Q: How does a binder grip a surface where exposed aromatic rings and prolines lie among charged side chains? The nonpolar parts gain from burial, but a charge taken out of water needs a partner. That is the problem on the bacterial biotin carboxyl carrier protein of acetyl-CoA carboxylase.

The target sequence is: MADIQSPLPGTFYHRPSPEDAPYKSKGDAVAVGDVIGLVEVMKTFIEVKSEIAGTFGDYAAGNEAAVTAGQVLATLDD

The starting nanobody is: EVQLVESGGGLVQPGGSLTLSCAASGNIRRFIVIAWYRQAPGKKRELVAEIRSSGSTIYMDSVKGRFTISRDNAKNSVYLQMNSLRAEDTAVYYCAALQVERGGEVYEHWGQGTLVTVSS

Predicted structure:
């Protein structure tokens, strides 16, 4: 699968704060287990880790966007 | 070290207004959530209002339409405008902020509180 999906419904973040760089940018290497974002559920922040390796394509869900379980958050280039 | 300092509490009559301020020692843009909580004697601390880095706000039902939370990033401050105050609003009000680090660690920062007394 060439995408990364949300494990839970919640609020999706590309970065831990507005002062931080996003976890990934287009063209970055992605290893299995790399954190690509956070999903917040009731003020608990859960790391979203890639289950696949590849090259980061782009975020599909916006920073601070509401997401559902299984929603595509980011894509990897094959 | 992050410090949050509340001010603006005091004694006010029912129907009156107060503005609470929360000044941060650091850049408040580092916090995803900044909120006001309150605790009356013998009660559990409860969320009053919160503001997120996106600008999105949440209010407890009993204060909707009466209280407004706002943020001034240039002054590193968050405000709670409290209008139409009632006796049940009497409490110590606390400013709190959530800091999230790249590893997913969450740190809660709390101020010391400011007392609001609404009494006829």
């Amino acid at each position: 699968m060439a995408d990364i999906q949300s494990p839970l419904p919640g609020t999706f973040y590309h970065r831990p704060s507005p002062e931080d760089a996003p976890y990934k940018s287009k063209g970055d290497a992605v290893a299995v287990g790399d954190v690509i974002g956070l999903v917040e559920v009731m003020k608990t922040f859960i790391e979203v880790k890639s289950e696949i390796a590849g090259t980061f394509g782009d975020y599909a869900a916006g920073n601070e966007a509401a997401v559902t379980a299984g929603q595509v958050l980011a894509t990897l280039d094959d | 070290e992050v410090q949050l300092v509340e001010s603006g509490g005091g004694l006010v009559q029912p129907g009156g207004s107060l503005t609470l301020s929360c000044a941060a020692s650091g850049n408040i843009r580092r916090f995803i959530v900044i909120a006001w909580y309150r605790q009356a004697p013998g009660k559990k601390r409860e969320l009053v209002a919160e503001i997120r880095s996106s600008g999105s706000t949440i209010y407890m039902d009993s204060v909707k339409g009466r209280f407004t939370i706002s943020r001034d990033n240039a002054k590193n401050s968050v405000y709670l405008q409290m209008n139409s105050l009632r006796a049940e609003d009497t409490a110590v009000y606390y400013c709190a902020a959530l800091q999230v680090e790249r590893g997913g660690e969450v740190y809660e920062h709390w101020g010391q509180g400011t007392l609001v007394t609404v009494s006829s």

A: Every structure and outcome here is a computed view of the interface, and none is a laboratory measurement. Numbering runs sequentially along each chain, not by an antibody scheme. All mutations are in the nanobody, and each mutant is built on and compared with the reference, the best design so far.

Q: What does Arg29 to Leu do in CDR1?

A: It is predicted to be harmless, and the starting design remains the reference. Arginine lies against the target's Glu19 and forms a salt bridge with it. Leucine rests on the target's Pro18 instead, while the binder's Asn27 settles against Glu19. The new packing may offset the lost charge pair.

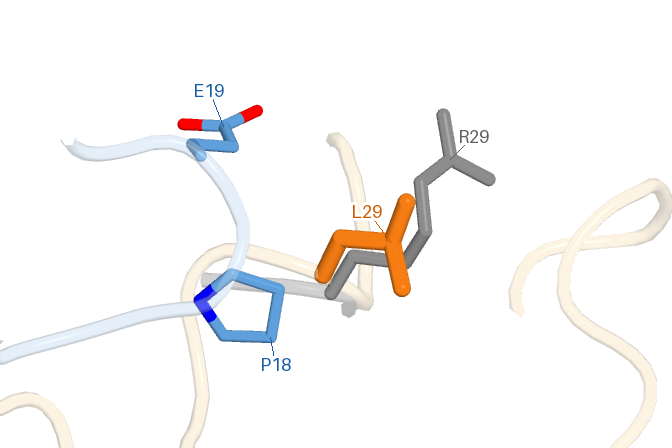
Arg29 to Leu beside Pro18 and Glu19, with the old side chain gray, the new one orange and target residues blue. Throughout, dashed lines are the polar contacts of just the one model drawn; only those that persist from model to model count as bonds in the text.

Q: And Arg29 to Leu with Arg102 to His?

A: That mutant ranks worse, and its placement is uncertain. In the reference, Arg102 of CDR3 lies against the target's Pro16 and Tyr23 and hydrogen-bonds to the backbone of Ala21. Since Leu29 alone is neutral, the likely cause is histidine, which lacks arginine's reach.

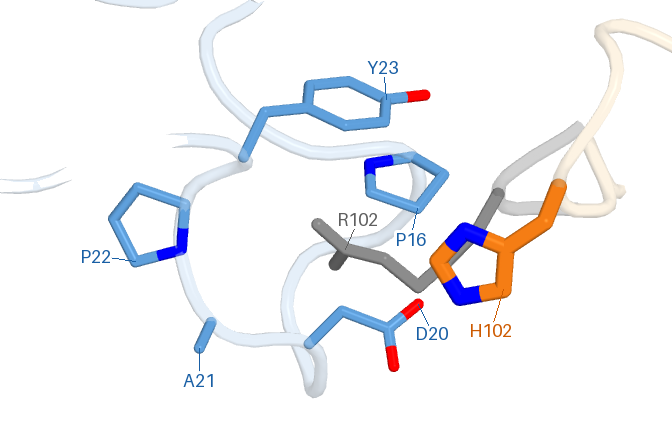
Arg102 to His near target Pro16, Ala21 and Tyr23.

Q: What about Ser53 to Met in CDR2?

A: Computed binding goes down sharply. Serine sits against the target's Pro18 and hydrogen-bonds to its Glu64. No reliable pose emerges with methionine, which probably crowds this spot and has no hydroxyl to offer.

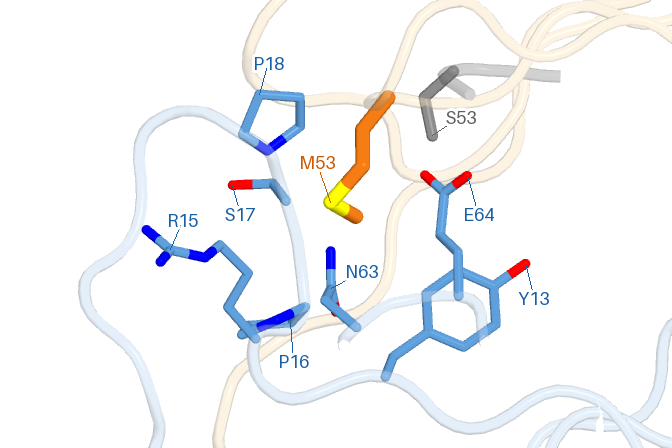
Ser53 to Met among target residues including Pro18 and Glu64.

Q: How does Leu98 to Ser fare?

A: It ranks far worse, with no dependable structure for the complex. This CDR3 leucine leans on the target's Lys43. Lysine has a long hydrocarbon stem beneath its charge, and small, polar serine presumably covers it poorly.

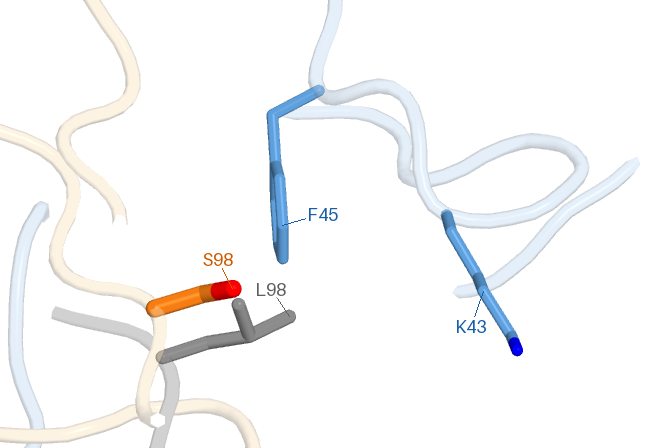
Leu98 to Ser beside target Lys43 and Phe45.

Q: And Leu98 to Phe with Glu101 to Thr?

A: This mutant is predicted to bind more tightly and becomes the reference. Phe98 reaches both Lys43 and Phe45 of the target, while position 101 only grazes the surface either way. The binder's Val33 now meets target Lys43, and its Arg52 meets target Thr11. Against that, the binder's Arg29 loses its salt bridge and Arg30 its packing, both with target Glu19, and its Glu50 nears the like-charged target Glu40. The added ring is a plausible source of the gain, but neither mutation is tested alone.

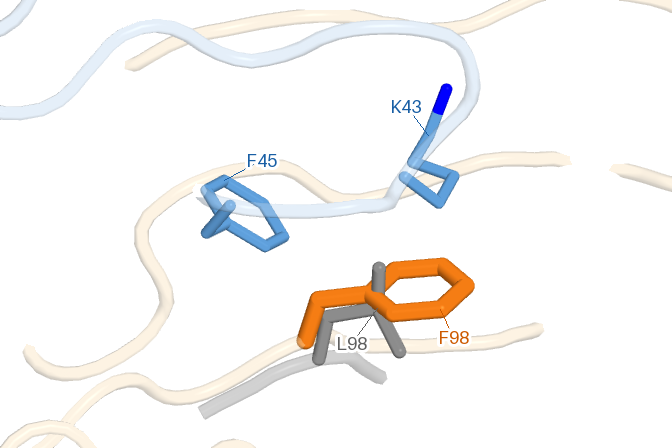
Leu98 to Phe beside target Lys43 and Phe45.

Q: What happens with Arg52 to Ser and Thr101 to Arg?

A: The pair is predicted to be very harmful, and the binding mode is unresolved. Arg52 in CDR2 touches the target's Thr11, Tyr13 and Glu64, hydrogen-bonds to that tyrosine and forms a salt bridge with target Glu40. Serine could hardly span those partners, though Arg101 may share the blame.

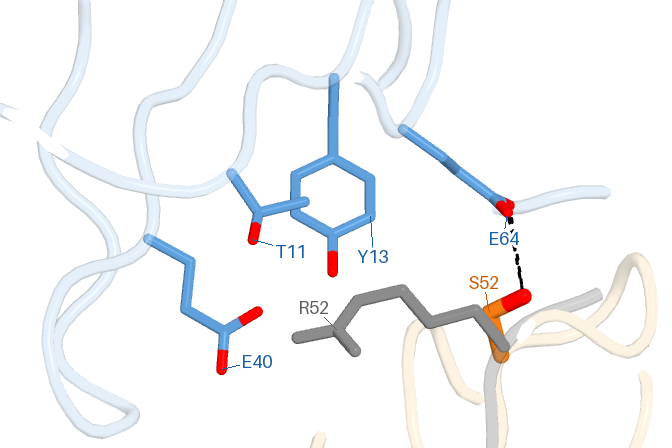
Arg52 to Ser near target Thr11, Tyr13, Glu40 and Glu64.

Q: What of Arg30 to Ile with Ile58 to Asn?

A: Computed binding goes up, and both mutations are carried forward. Either residue at 30 only brushes the target's Ser17 to Glu19 stretch, and neither at 58 makes steady contact. The binder's Arg29 regains its salt bridge to target Glu19, so the benefit may be indirect, but it cannot be assigned to one mutation.

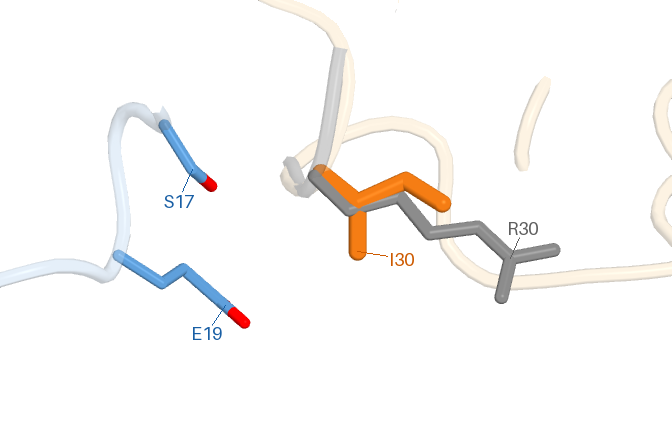
Arg30 to Ile near target Ser17 and Glu19.

Q: Does Ile32 to Leu change anything?

A: It ranks about the same and is not kept. Both isomers contact the target's Tyr13, Pro16 and Phe45 from CDR1, and leucine adds Ser17 and Pro18. However, the binder's Val100 loses contact with target Pro16, and its Arg102 stops resting on target Tyr23, so the changes seem to cancel.

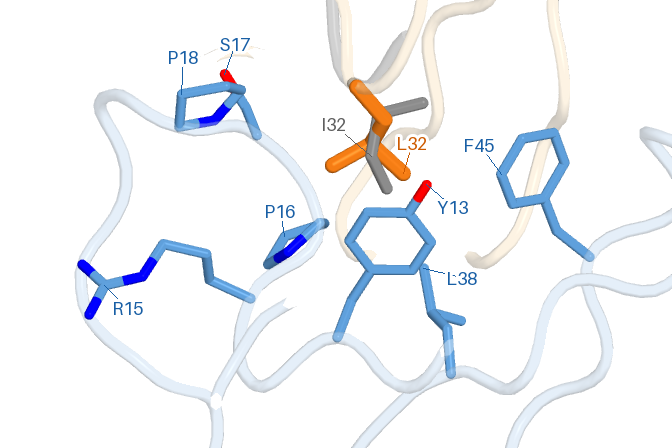
Ile32 to Leu among target residues including Tyr13, Pro16 and Phe45.

Q: And Gly103 to Arg in CDR3?

A: Computed binding holds level, so the reference stands. Both residues merely skim the target's Glu47, and the added positive charge forms no salt bridge. The binder's Ser54 loses a backbone hydrogen bond to target Glu64 at no evident cost.

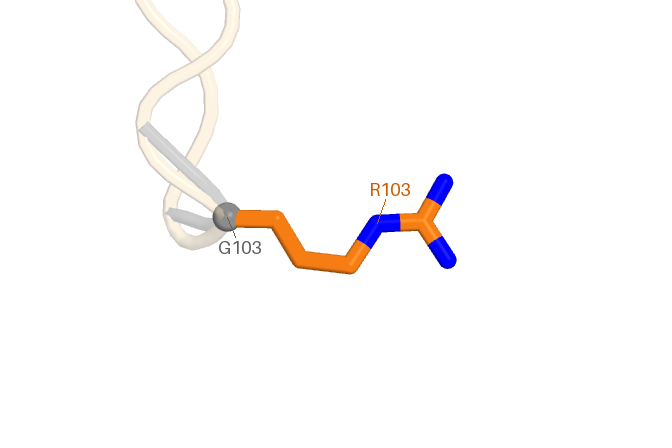
Gly103 to Arg, with no target residue close enough to be drawn.

Q: How about Val106 to Trp?

A: The mutant is predicted to bind more weakly. Tryptophan lies against the target's Phe45 as this CDR3 valine does, gaining no new partner. Its bulk may shift the fit. The Ser54 backbone bond to target Glu64 disappears again, but that loss is tolerated with Arg103, so the contacts explain little.

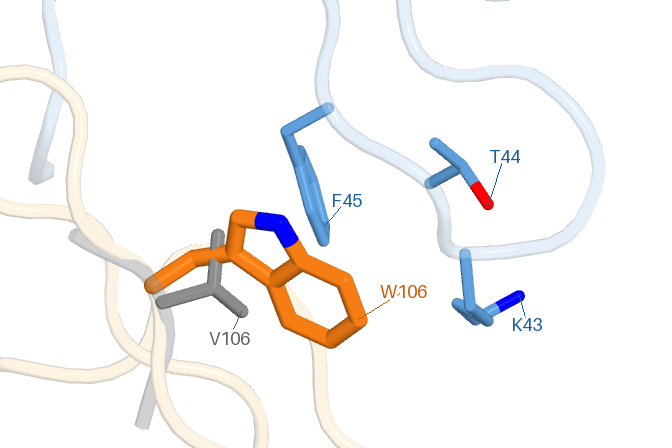
Val106 to Trp beside target Lys43, Thr44 and Phe45.

Q: What do Ile30 to Pro and Ser54 to Asp do together?

A: They rank far worse, and the nanobody cannot be placed with confidence. Ser54 in CDR2 hydrogen-bonds to the target's Glu64 through both backbone and side chain. Aspartate might repel that carboxylate, while proline might distort CDR1, and this pair cannot separate the two.

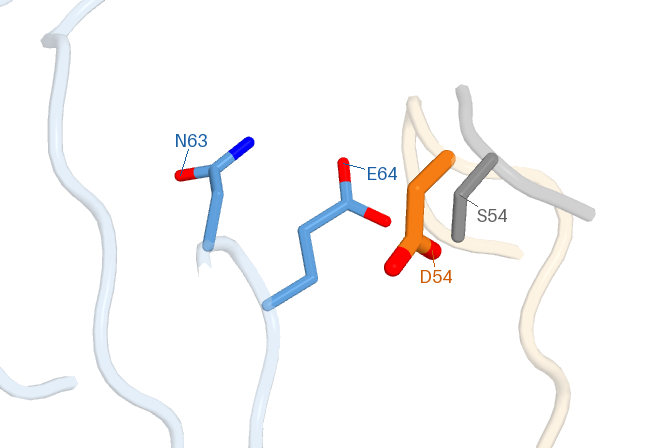
Ser54 to Asp near target Asn63 and Glu64, with the mutant laid onto the reference pose.

Q: And Arg29 to Thr with Arg52 to Asn?

A: Computed binding falls steeply, leaving no trustworthy pose. The two arginines form salt bridges with the target's Glu19 and Glu40, respectively, which short neutral side chains cannot replace. Arg29 has already been exchanged without penalty, so suspicion falls mainly on position 52.

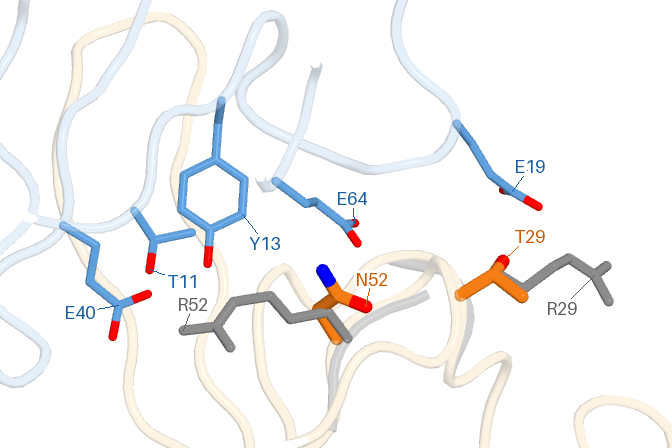
Arg52 to Asn and Arg29 to Thr laid onto the reference pose, near target Tyr13, Glu19 and Glu40.

Q: What about Ser54 to Lys with Gly103 to Asn?

A: These are predicted to be harmless, and the reference is unchanged. Lys54 keeps the backbone bond to the target's Glu64, lies along that residue and hydrogen-bonds to the backbone of target Asn63, perhaps making up for serine's hydroxyl. Asn103, like glycine, hardly reaches target Glu47.

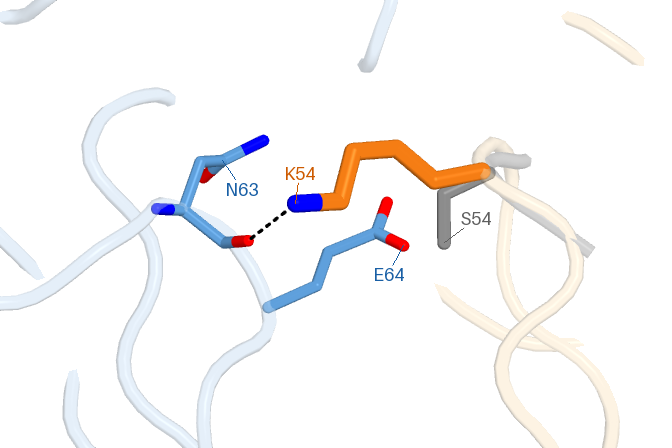
Ser54 to Lys beside target Asn63 and Glu64.

Q: How does Ile30 to Pro with Arg102 to Val compare?

A: It ranks worse. Pro30 stays at the fringe, but Val102 gives up arginine's packing against the target's Pro16 and Tyr23 and its hydrogen bonds to the Ala21 and Pro22 backbone. The binder's Asn27 also loses its bond to target Glu19, and its Ile32 leaves target Pro16. As with histidine, a shorter residue at 102 seems unable to hold this loop, although proline may contribute.

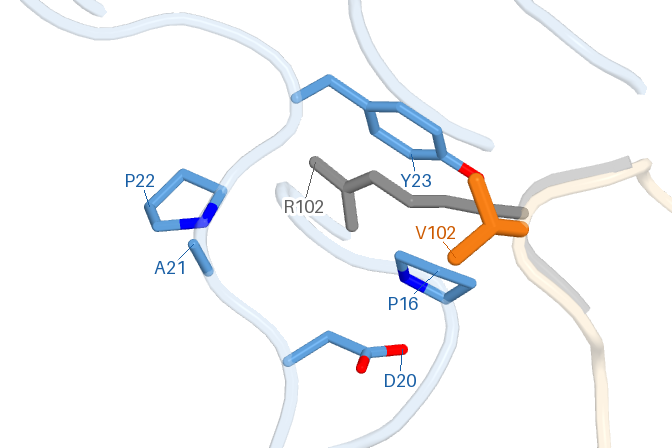
Arg102 to Val near target Pro16, Ala21, Pro22 and Tyr23.

Q: And Phe31 to Asp with Ile32 to Arg?

A: That combination is predicted to bind far more weakly, and its geometry is unsettled. Phe31 only grazes the target's Pro18, whereas Ile32 covers the target's Tyr13, Pro16 and Phe45. Burying a charge in that nonpolar patch is probably costly, and losing the ring at 31 could also disturb CDR1.

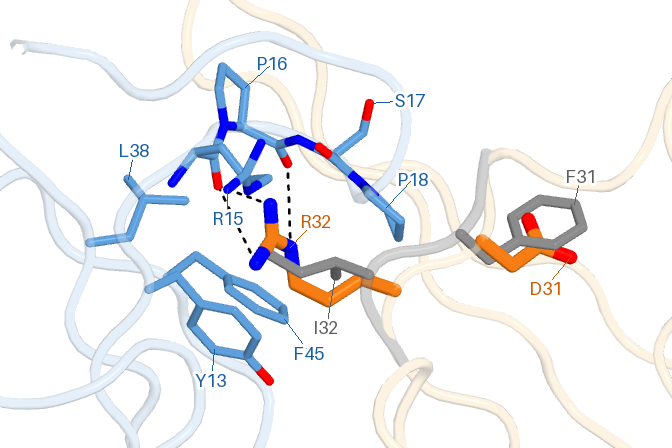
Ile32 to Arg and Phe31 to Asp near target Tyr13, Pro16, Pro18 and Phe45.

Q: What does Arg52 to Asp do?

A: It is predicted to be very harmful by itself, with no clear docking. Aspartate would bring a negative charge toward the target's Glu40 and probably fall short of its Tyr13. Together with the serine and asparagine mutants, this suggests a need for arginine's length and positive charge.

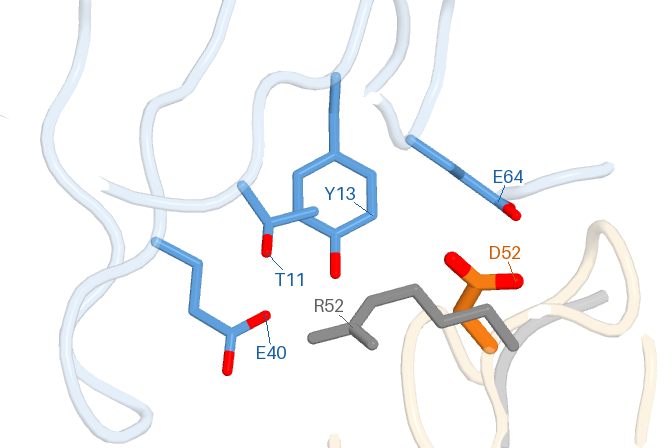
Arg52 to Asp laid onto the reference pose, near target Thr11, Tyr13, Glu40 and Glu64.

Q: What about Ile30 to Tyr?

A: Computed binding goes down. Unlike the peripheral isoleucine, tyrosine presses against the target's Glu19 and makes a backbone hydrogen bond to its Ser17. But the binder's Asn27 loses its bond to Glu19, and its Ser54 loses the backbone bond to target Glu64. The new contacts may displace more useful ones.

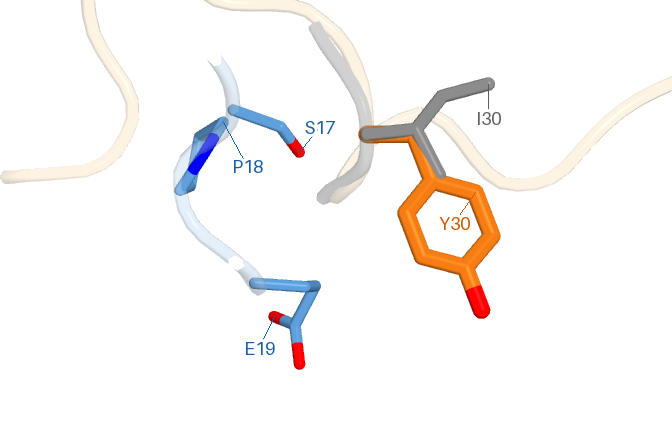
Ile30 to Tyr beside target Ser17, Pro18 and Glu19.

Q: And Ser53 to Arg?

A: It ranks far worse and yields no credible pose. Arginine could in principle pair with the target's Glu64, serine's hydrogen-bond partner. That it fares like methionine suggests there is too little room between that glutamate and target Pro18, whatever the charge.

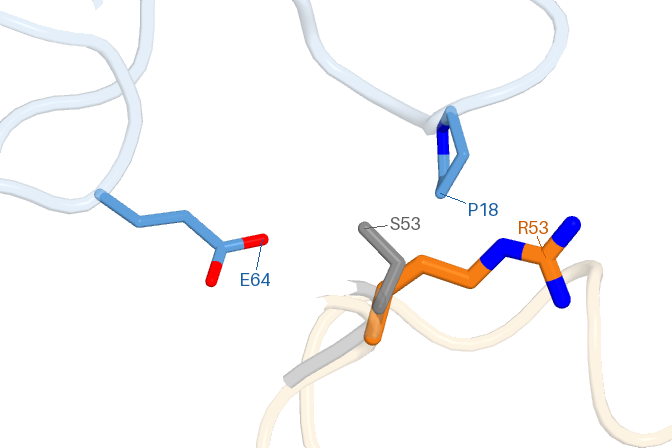
Ser53 to Arg beside target Pro18 and Glu64.

Q: What does Arg29 to Leu do on the current reference?

A: Here it is predicted to be helpful, and it is kept. Leucine again trades the salt bridge with the target's Glu19 for contact with its Pro18, but now the backbones of Leu29 and Glu19 also share a hydrogen bond. The intervening mutations, perhaps neighboring Ile30, may let CDR1 sit differently, which would explain why a once neutral exchange now pays.

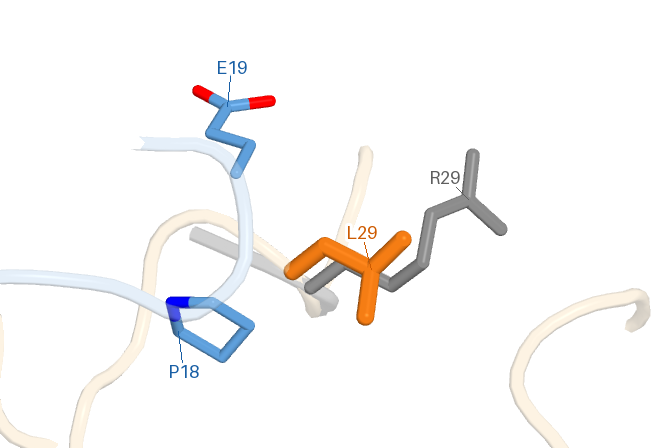
Arg29 to Leu beside target Pro18 and Glu19.

Q: Which design is best overall?

A: That mutant, which ranks far better than the start and has a confidently predicted interface. It carries Arg29 to Leu, Arg30 to Ile, Ile58 to Asn, Leu98 to Phe and Glu101 to Thr.

Its sequence is: EVQLVESGGGLVQPGGSLTLSCAASGNILIFIVIAWYRQAPGKKRELVAEIRSSGSTNYMDSVKGRFTISRDNAKNSVYLQMNSLRAEDTAVYYCAAFQVTRGGEVYEHWGQGTLVTVSS

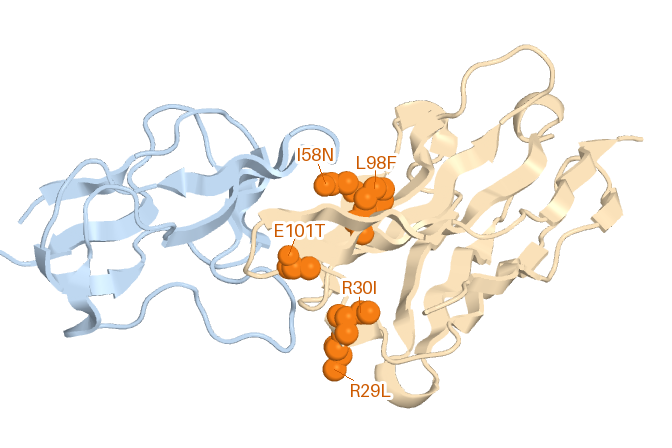
The whole final complex, with the target pale blue, the binder pale orange and side chains that differ from the start as orange spheres.

Q: So what does this target want from a binder?

A: The predictions favor nonpolar cover for the target's Tyr13, Pro16, Phe45 and the stem of Lys43. The binder supplies it with isoleucine or leucine at 32, a large hydrophobic residue such as phenylalanine at 98, and valines at 33, 100 and 106. Leucine at 29 adds contact with target Pro18, with a benefit that depends on the surrounding sequence.

Around that patch, they favor well-matched polar groups: Arg52 for the target's Glu40 and Tyr13, Arg102 for the backbone of its Ala21 and Pro22, and a small Ser53 for its Glu64. Positions 54 and 103 appear more permissive.

They disfavor shortening either arginine, adding bulk at 53 or 106, serine at 98 and tyrosine at 30. A charge at 32 and an acid at 54 also look best avoided, though that evidence comes only from paired mutations.